The target is the acyl carrier protein of Cyclobacterium xiamenense. Its binding site centers on a helix exposing hydrophobic Met42, Leu45 and Met48, bordered by acidic Glu21, Asp34, Asp40, Glu50 and Glu53.

Target sequence: MGLQRQPMESKFIAIIGYVLELEEQTLELSDRFDAFPEWDSMAQLTLMSELKEKFAFAIEASELRSVETLGELYRRIQAETPKY

Starting antibody Fv: VH: QVQLVQSGAEVAKPGTSVKLSCKASGYTGRKYIMQWVKQRPGQGLEWIGTILNSSGVAGYAQKFQGKATLTADKSSKTVYMHLSSLASEDSAVYYCARRPVRRVGREEYWGQGTSVTVSS VL: DIVMTQSHLSMSTSLGDPVSITCKASQDIRKNLAWYQQKPGQSPRRLIYSASNRAIGVPDRFTGSGAGTDFTFTISSVQAEDLAVYYCQQNYDLSLTFGGGTKLEIK

Structure prediction before any mutation:
Amino acid sequence: MGLQRQPMESKFIAIIGYVLELEEQTLELSDRFDAFPEWDSMAQLTLMSELKEKFAFAIEASELRSVETLGELYRRIQAETPKY
Amino acid sequence: QVQLVQSGAEVAKPGTSVKLSCKASGYTGRKYIMQWVKQRPGQGLEWIGTILNSSGVAGYAQKFQGKATLTADKSSKTVYMHLSSLASEDSAVYYCARRPVRRVGREEYWGQGTSVTVSS
Amino acid sequence: DIVMTQSHLSMSTSLGDPVSITCKASQDIRKNLAWYQQKPGQSPRRLIYSASNRAIGVPDRFTGSGAGTDFTFTISSVQAEDLAVYYCQQNYDLSLTFGGGTKLEIK
């Protein structure tokens, strides 16, 4: 049985791939932001913008810098976008 | 070709404020990032802040928190920087610089600079 | 804030000679460093991004190297038009910082 990404996770990974200009298939929720050479100030600002626009999720720069992994950020987004 | 046109020179009294503009022309309406840089006479470059035009999301240098505010007007393709509580150390040339959100192979364009003089 | 230090305020060189300008970061910034040129009376111009990549239209004589905390910018054969101040800038986080600048003077 193969595991498939949930629609919300796929949307998140697509945003990360867009921001870092990386292939989505190379990305895992366990990945650390600081392991990506592409994770610079411009990527950080772009991610904040994309999260606001696509998830209605606002995050300050200082809070974003405290996030270690993709999964940590994703879980914070999930906590603010519950499904009914 | 993309061109950045900054507003004209400002002369202002201490304690007042000014609003500088930077208008991009010749672009296709894509998302872009606009940074603002300060340079006092005979001094080096200081980064002030950066804004993404589509969302208005911005980041600032700590020393410019509360001093500078960046806003973007999508309809006029203009980014503004508001400087508050002007003092003599705010006398400088202020540059804007733009690049597309996608970083690879993209050029960074600079405005001509706006001179701000704070005098009593 | 990440402090960027350019230890030399100015450097003097002869036309055709190589020159290297250094920049040190107060912490590991990986390769998130750009080099800017500012000629007298002009706006800055980005020459190098991501420590070693030349921006479009930048001549081959301009190179950058380094990673972590120590970075070098080199002009392989200085031309008269290279008279300028050179700045490093880190873009590791959203609190970008410039080095103090190094003025290149030609004897």

Every structure and outcome here comes from comparing computed models, with nothing measured. Numbering is sequential along each chain, and residues without a heavy-chain or light-chain label are the target's. Each variant is built on the incumbent, the best design so far.

## Variant 1

Heavy-chain Ile33 rests on Met42 and Leu45, heavy-chain Ala58 grazes Leu45, and light-chain Asn32 meets Asp40. What affinity change is expected for heavy-chain I33S/A58N with light-chain N32Q?

A decrease. Light-chain Gln32 keeps Asp40 and hydrogen-bonds to the Pro37 backbone, but heavy-chain Ser33 retains only Met42. Thinner hydrophobic cover over Leu45 may be the cost, though no swap is isolated.

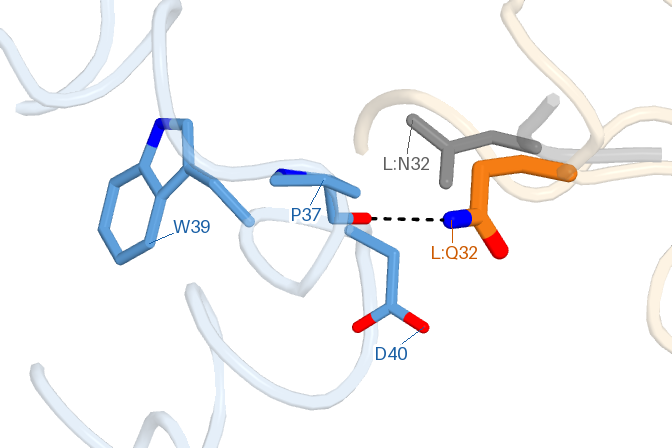
Light-chain N32Q, old side chain gray and new orange, with target Pro37, Trp39 and Asp40 in blue. In every panel, a dashed line is a polar contact in that particular model; a bond that most other predictions lack is treated as absent in the text.

## Variant 2

Heavy-chain Arg99 lies against Met42, and light-chain Asn91 bonds to Ser41 through its backbone. What's the predicted binding verdict on heavy-chain R99M with light-chain N91Y?

Favorable, and both swaps carry forward. Heavy-chain Met99 keeps Met42, light-chain Tyr91 adds packing against Asp40, and light-chain Arg30 gains bonds to the target backbone. Methionine plausibly suits a hydrophobic neighbor better than charged arginine does, although either swap could be responsible.

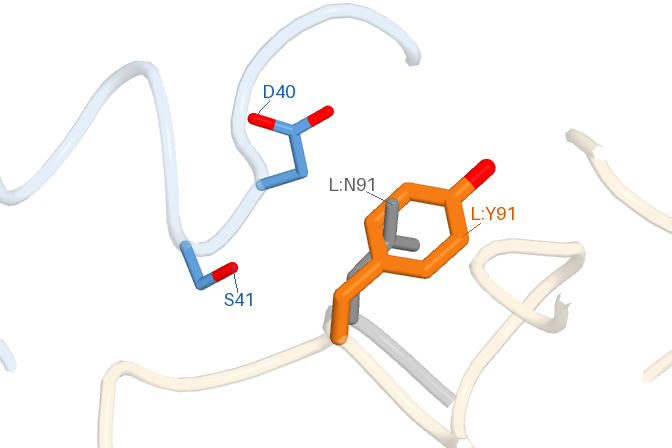
Light-chain N91Y with target Asp40 and Ser41.

## Variant 3

Light-chain Asp93 forms a salt bridge with Arg65, while light-chain Leu94 sits among Ser41, Leu45 and Ala61. Is light-chain D93N/L94I a predicted binding upgrade over the incumbent?

No, it's a sideways move, and the incumbent stays. The salt bridge goes, but light-chain Asn93 hydrogen-bonds to Gln44 and the light-chain Ile94 backbone to Arg65, perhaps an even trade.

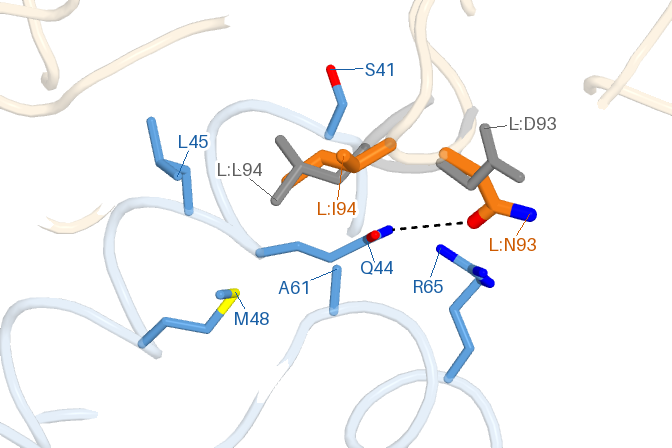
Light-chain D93N/L94I with target Gln44, Leu45, Ala61 and Arg65.

## Variant 4

Heavy-chain Lys31 pairs with Glu50 and Glu53, near like-charged Lys54. Light-chain Arg30 bonds to the backbones of Asp34, Phe36 and Trp39. How should heavy-chain K31R with light-chain R30L change predicted affinity?

It decreases. Heavy-chain Arg31 keeps Glu50 and bonds to Tyr18 but gives up Glu53, while light-chain Leu30 only brushes Asp34. Both swaps may loosen the hold on the acidic border.

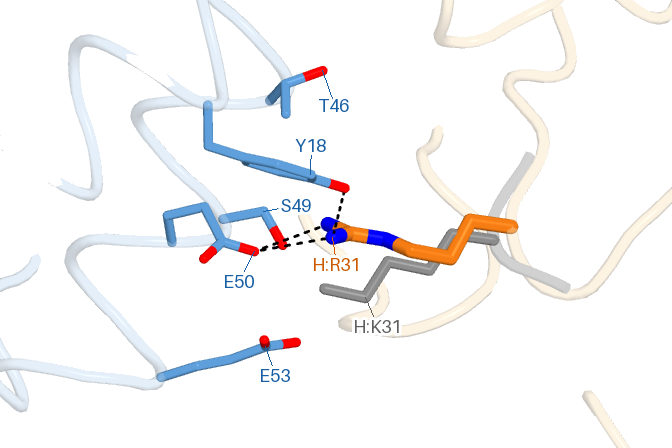
Heavy-chain K31R with target Tyr18, Glu50 and Glu53.

## Variant 5

Heavy-chain Arg102 bonds to the Tyr18 backbone and leans on Glu21, while light-chain Arg30 holds the backbone around Asp34. What's the modelled binding verdict on heavy-chain R102K with light-chain R30I?

Unfavorable. Heavy-chain Lys102 keeps only Glu21, and light-chain Ile30 scarcely reaches Asp34. Lysine preserves charge but lacks arginine's spread of hydrogen-bond donors, which may matter alongside the light chain's lost charge.

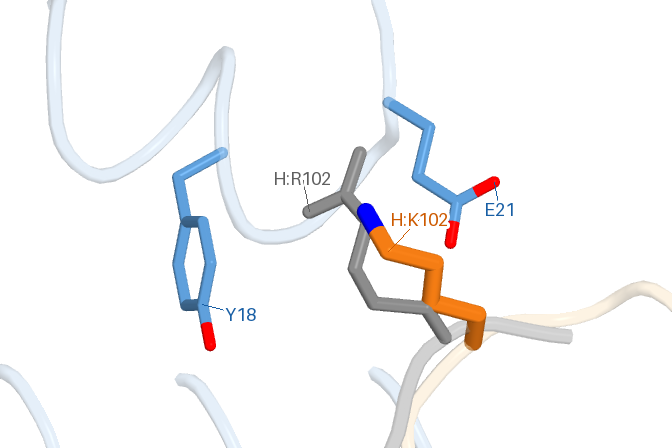
Heavy-chain R102K with target Tyr18 and Glu21.

## Variant 6

Recall that heavy-chain Arg102 engages Tyr18 and Glu21, and light-chain Leu94 touches Ser41, Leu45 and Ala61. Is heavy-chain R102M with light-chain L94I an upgrade in predicted binding?

No, it's a large downgrade. Heavy-chain Met102 finds no lasting contact, and light-chain Ile94 loses Ser41. Since that isoleucine is tolerated in variant 3, suspicion falls on removing arginine beside an acidic loop.

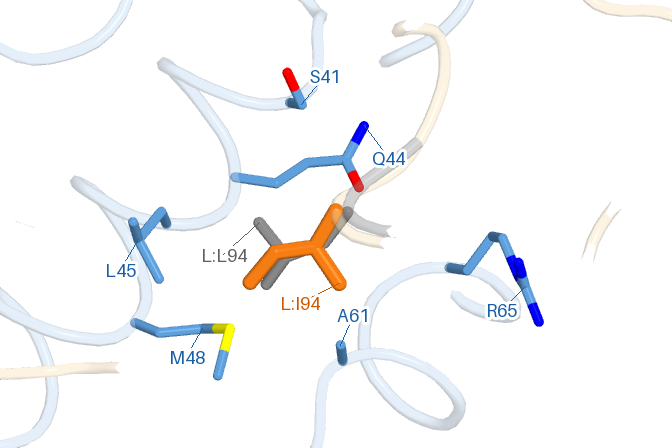
Light-chain L94I with target Ser41, Leu45 and Ala61.

## Variant 7

Heavy-chain Lys31 bridges Glu50 and Glu53, and light-chain Leu94 nestles by Leu45. What affinity change do we expect from heavy-chain K31L with light-chain L94F?

A large decrease. Light-chain Phe94 keeps leucine's partners, but heavy-chain Leu31 merely grazes Tyr18. The vanished salt bridges are the likeliest cause, though the bulkier ring may contribute.

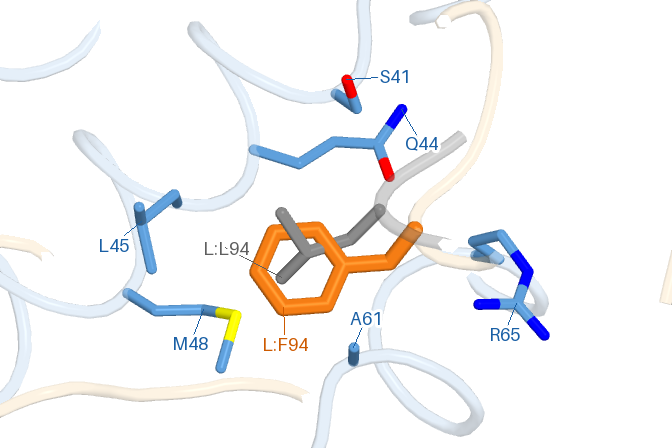
Light-chain L94F with target Ser41, Leu45 and Ala61.

## Variant 8

Heavy-chain Ser55 bonds to Ser49, heavy-chain Val57 covers Met48, Ser49 and Lys52, and heavy-chain Arg102 holds Tyr18 and Glu21. What's the computed binding verdict on heavy-chain S55V/V57M/R102P?

Strongly unfavorable. The proline packs against Tyr18, Val19, Glu21 and Thr46, but the new valine hardly reaches Ser49 and the methionine keeps only Met48. Extra packing apparently cannot repay the lost hydrogen bonds and charge.

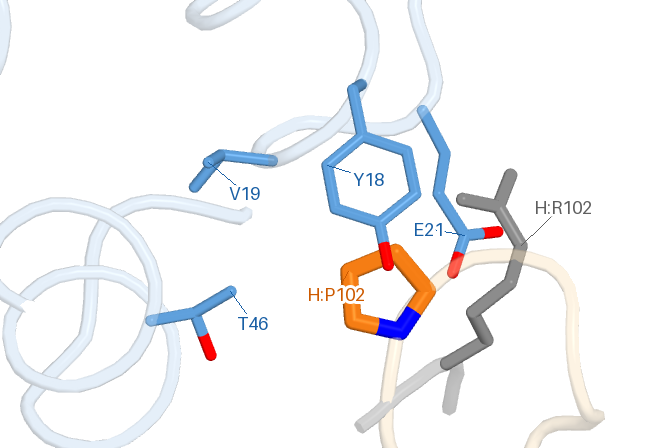
Heavy-chain R102P with target Tyr18, Val19, Glu21 and Thr46.

## Variant 9

Light-chain Arg30 bonds to the target backbone, light-chain Asn32 now only skims Pro37, Trp39 and Asp40, and light-chain Leu94 meets Ser41, Leu45 and Ala61. Is light-chain R30K/N32H/L94V a predicted binding upgrade?

Yes, and it becomes the incumbent. The histidine bonds to the Trp39 backbone and presses on Asp40, while the valine settles against Gln44 and Ala61. The lysine only brushes Asp34, much as leucine and isoleucine do there, so charge may matter more at this position than arginine's bonds.

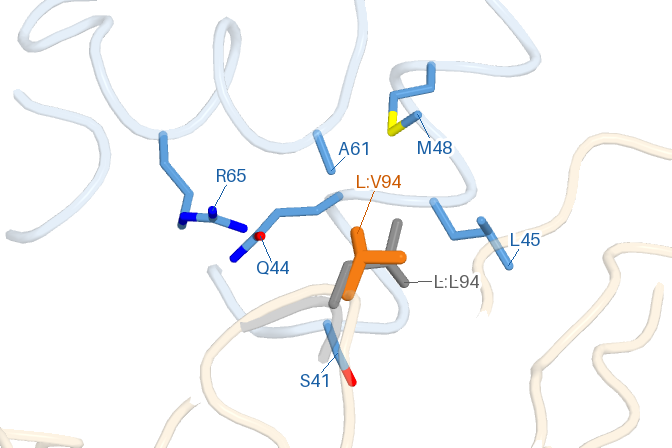
Light-chain L94V with target Gln44, Leu45 and Ala61.

## Variant 10

Heavy-chain Met99 contacts Met42, and light-chain His32 engages Trp39 and Asp40. What happens to expected affinity with heavy-chain M99Q and light-chain H32N?

It falls sharply. Heavy-chain Gln99 trades Met42 for a bond to Ser41, light-chain Asn32 makes only glancing contact, and light-chain Tyr91 leaves Asp40. This suggests that snug packing around Asp40 and Met42 outweighs the new bond.

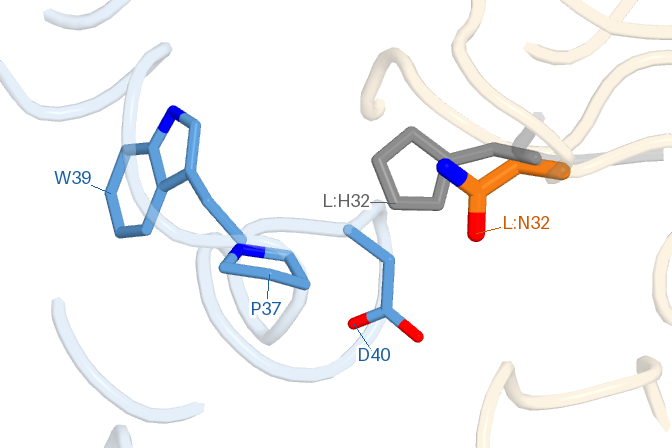
Light-chain H32N with target Pro37, Trp39 and Asp40.

## Variant 11

Heavy-chain Ser54 grazes Ser49, and heavy-chain Ser55 hydrogen-bonds to it. What's the predicted binding verdict on heavy-chain S54R/S55R?

Unfavorable, by a wide margin. Heavy-chain Arg55 lies against Glu53 and heavy-chain Arg54 just reaches it, but neither forms a salt bridge, and the Ser49 bond disappears. A small hydroxyl probably fits this stretch of helix better, despite the nearby acid.

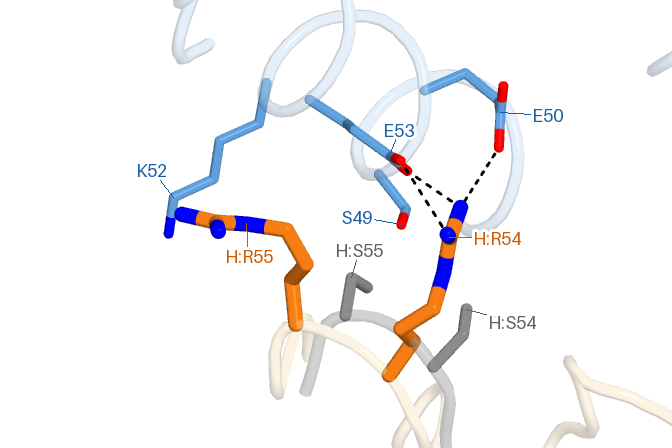
Heavy-chain S54R/S55R with target Ser49, Glu50 and Glu53.

## Variant 12

Heavy-chain Thr50 skims Leu45, heavy-chain Val57 covers Leu45, Met48 and Ser49, and light-chain Val94 meets Gln44 and Ala61. Does heavy-chain T50R/V57I with light-chain V94I upgrade predicted binding?

No, it's a steep downgrade. The antibody cannot be placed reliably on the target, leaving no contacts to interpret. A long, charged arginine beside hydrophobic Leu45 is one possible cause.

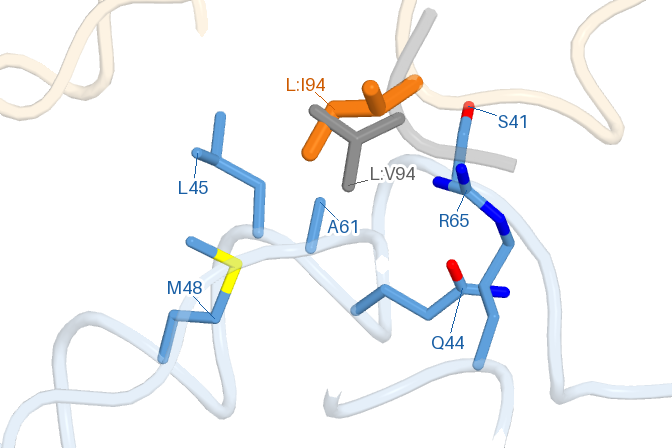
Light-chain V94I with target Gln44, Leu45 and Ala61.

## Variant 13

Heavy-chain Ile51 and heavy-chain Ala58 each have only marginal contact with Leu45. What is the expected affinity change for heavy-chain I51V/A58F?

A large decrease. Neither new residue touches the target consistently, and heavy-chain Lys31 even gains a bond to Ser49. The contacts don't explain this result.

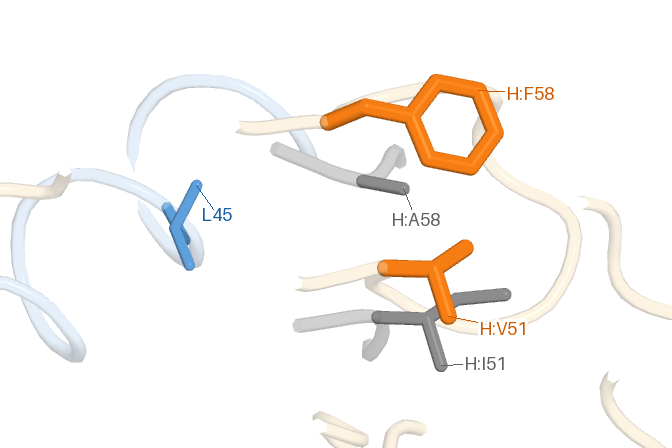
Heavy-chain I51V/A58F with target Leu45.

## Variant 14

Heavy-chain Arg102 holds Tyr18 and Glu21, light-chain Tyr92 bonds to Asp34 and Gln44, and light-chain Leu96 brushes Ser41. What's the modelled binding verdict on heavy-chain R102Y with light-chain Y92S/L96G?

Very unfavorable. Heavy-chain Tyr102 shifts to Pro37, Glu38 and Asp40, the serine keeps only Gln44, and the glycine has no stable partner. Heavy-chain Met99 loses Met42 and heavy-chain Lys31 its Glu50 bridge, suggesting a disturbance across the interface.

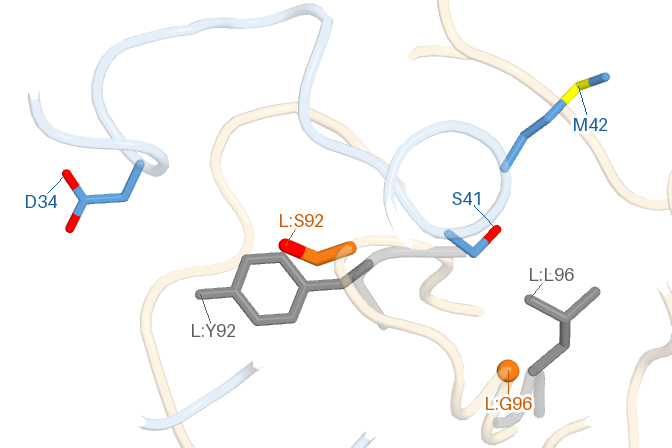
Light-chain Y92S/L96G with target Asp34, Ser41 and Met42.

## Variant 15

Heavy-chain Arg30 has no regular target partner. Light-chain Tyr92 bonds to Asp34 and, through its backbone, Gln44. Is heavy-chain R30D with light-chain Y92H an upgrade in predicted binding?

Yes, and both swaps are kept. The aspartate also stays clear of the target, and the histidine retains only the Gln44 bond. The benefit may be indirect: light-chain Lys30 gains a bond to Asp34 and light-chain Asp93 one to Ser41, while light-chain His32 switches from Trp39 to Pro37.

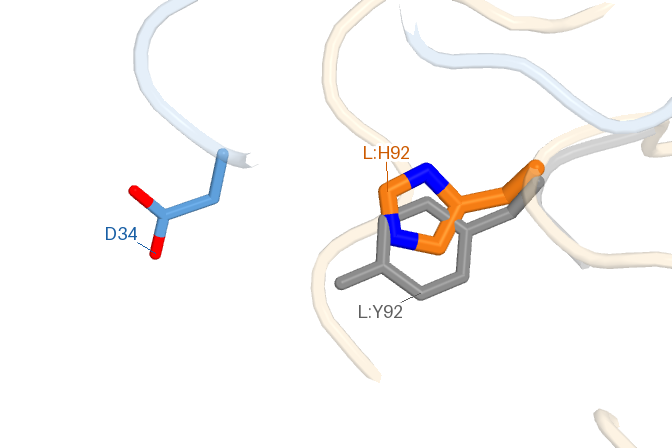
Light-chain Y92H with target Asp34.

## Variant 16

Heavy-chain Pro100 grazes Met42, heavy-chain Arg103 holds Glu21 by packing and a backbone bond, and light-chain Lys30 bonds to Asp34. What affinity change is predicted for heavy-chain P100V/R103F with light-chain K30I?

A decrease. Each new residue makes only faint contact with the old partner, and heavy-chain Lys31 loses its Glu53 bridge. Replacing positive side chains with hydrophobic ones beside acids is the probable cost.

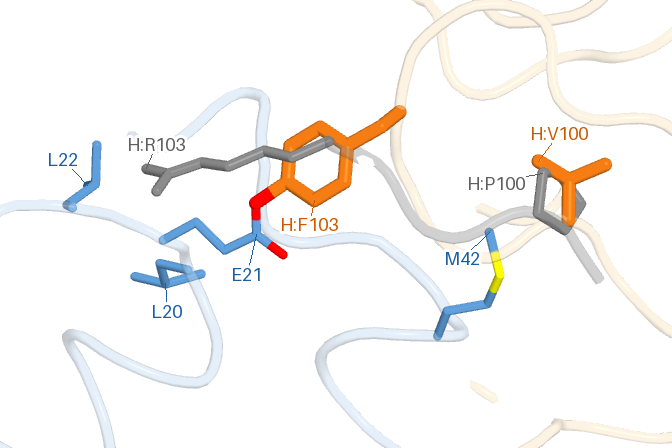
Heavy-chain P100V/R103F with target Glu21 and Met42.

## What the target wants

The best design is variant 15, predicted to bind far better than the start. It carries heavy-chain R30D/R99M and light-chain R30K/N32H/N91Y/Y92H/L94V.

Final sequences: VH: QVQLVQSGAEVAKPGTSVKLSCKASGYTGDKYIMQWVKQRPGQGLEWIGTILNSSGVAGYAQKFQGKATLTADKSSKTVYMHLSSLASEDSAVYYCARMPVRRVGREEYWGQGTSVTVSS VL: DIVMTQSHLSMSTSLGDPVSITCKASQDIKKHLAWYQQKPGQSPRRLIYSASNRAIGVPDRFTGSGAGTDFTFTISSVQAEDLAVYYCQQYHDVSLTFGGGTKLEIK

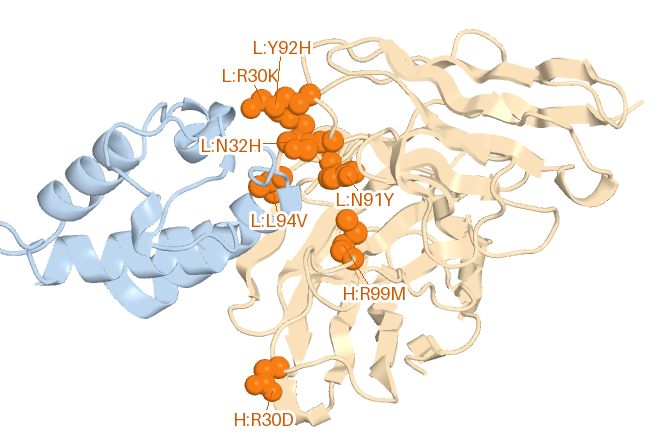
The final complex, target pale blue and binder pale orange, with side chains changed from the start as orange spheres.

Because swaps come in groups, preferences at single positions remain inferences. At the center, the predictions favor moderately sized hydrophobic side chains: heavy-chain Ile33, Leu52, Val57 and Met99 over the target's Met42, Leu45 and Met48, with light-chain Val94 against Gln44 and Ala61. They also favor the rings of light-chain His32 and light-chain Tyr91 beside Asp40, and small heavy-chain Ser55 bonding to Ser49.

Around the acidic border, they favor well-placed positive charge: heavy-chain Lys31 at Glu50 and Glu53, heavy-chain Arg102 and heavy-chain Arg103 at Glu21, and light-chain Lys30 at Asp34. They argue against making those positions hydrophobic, putting small or neutral polar residues at heavy-chain 33 or 99, and adding bulk at heavy-chain 50, 54, 55 or 58.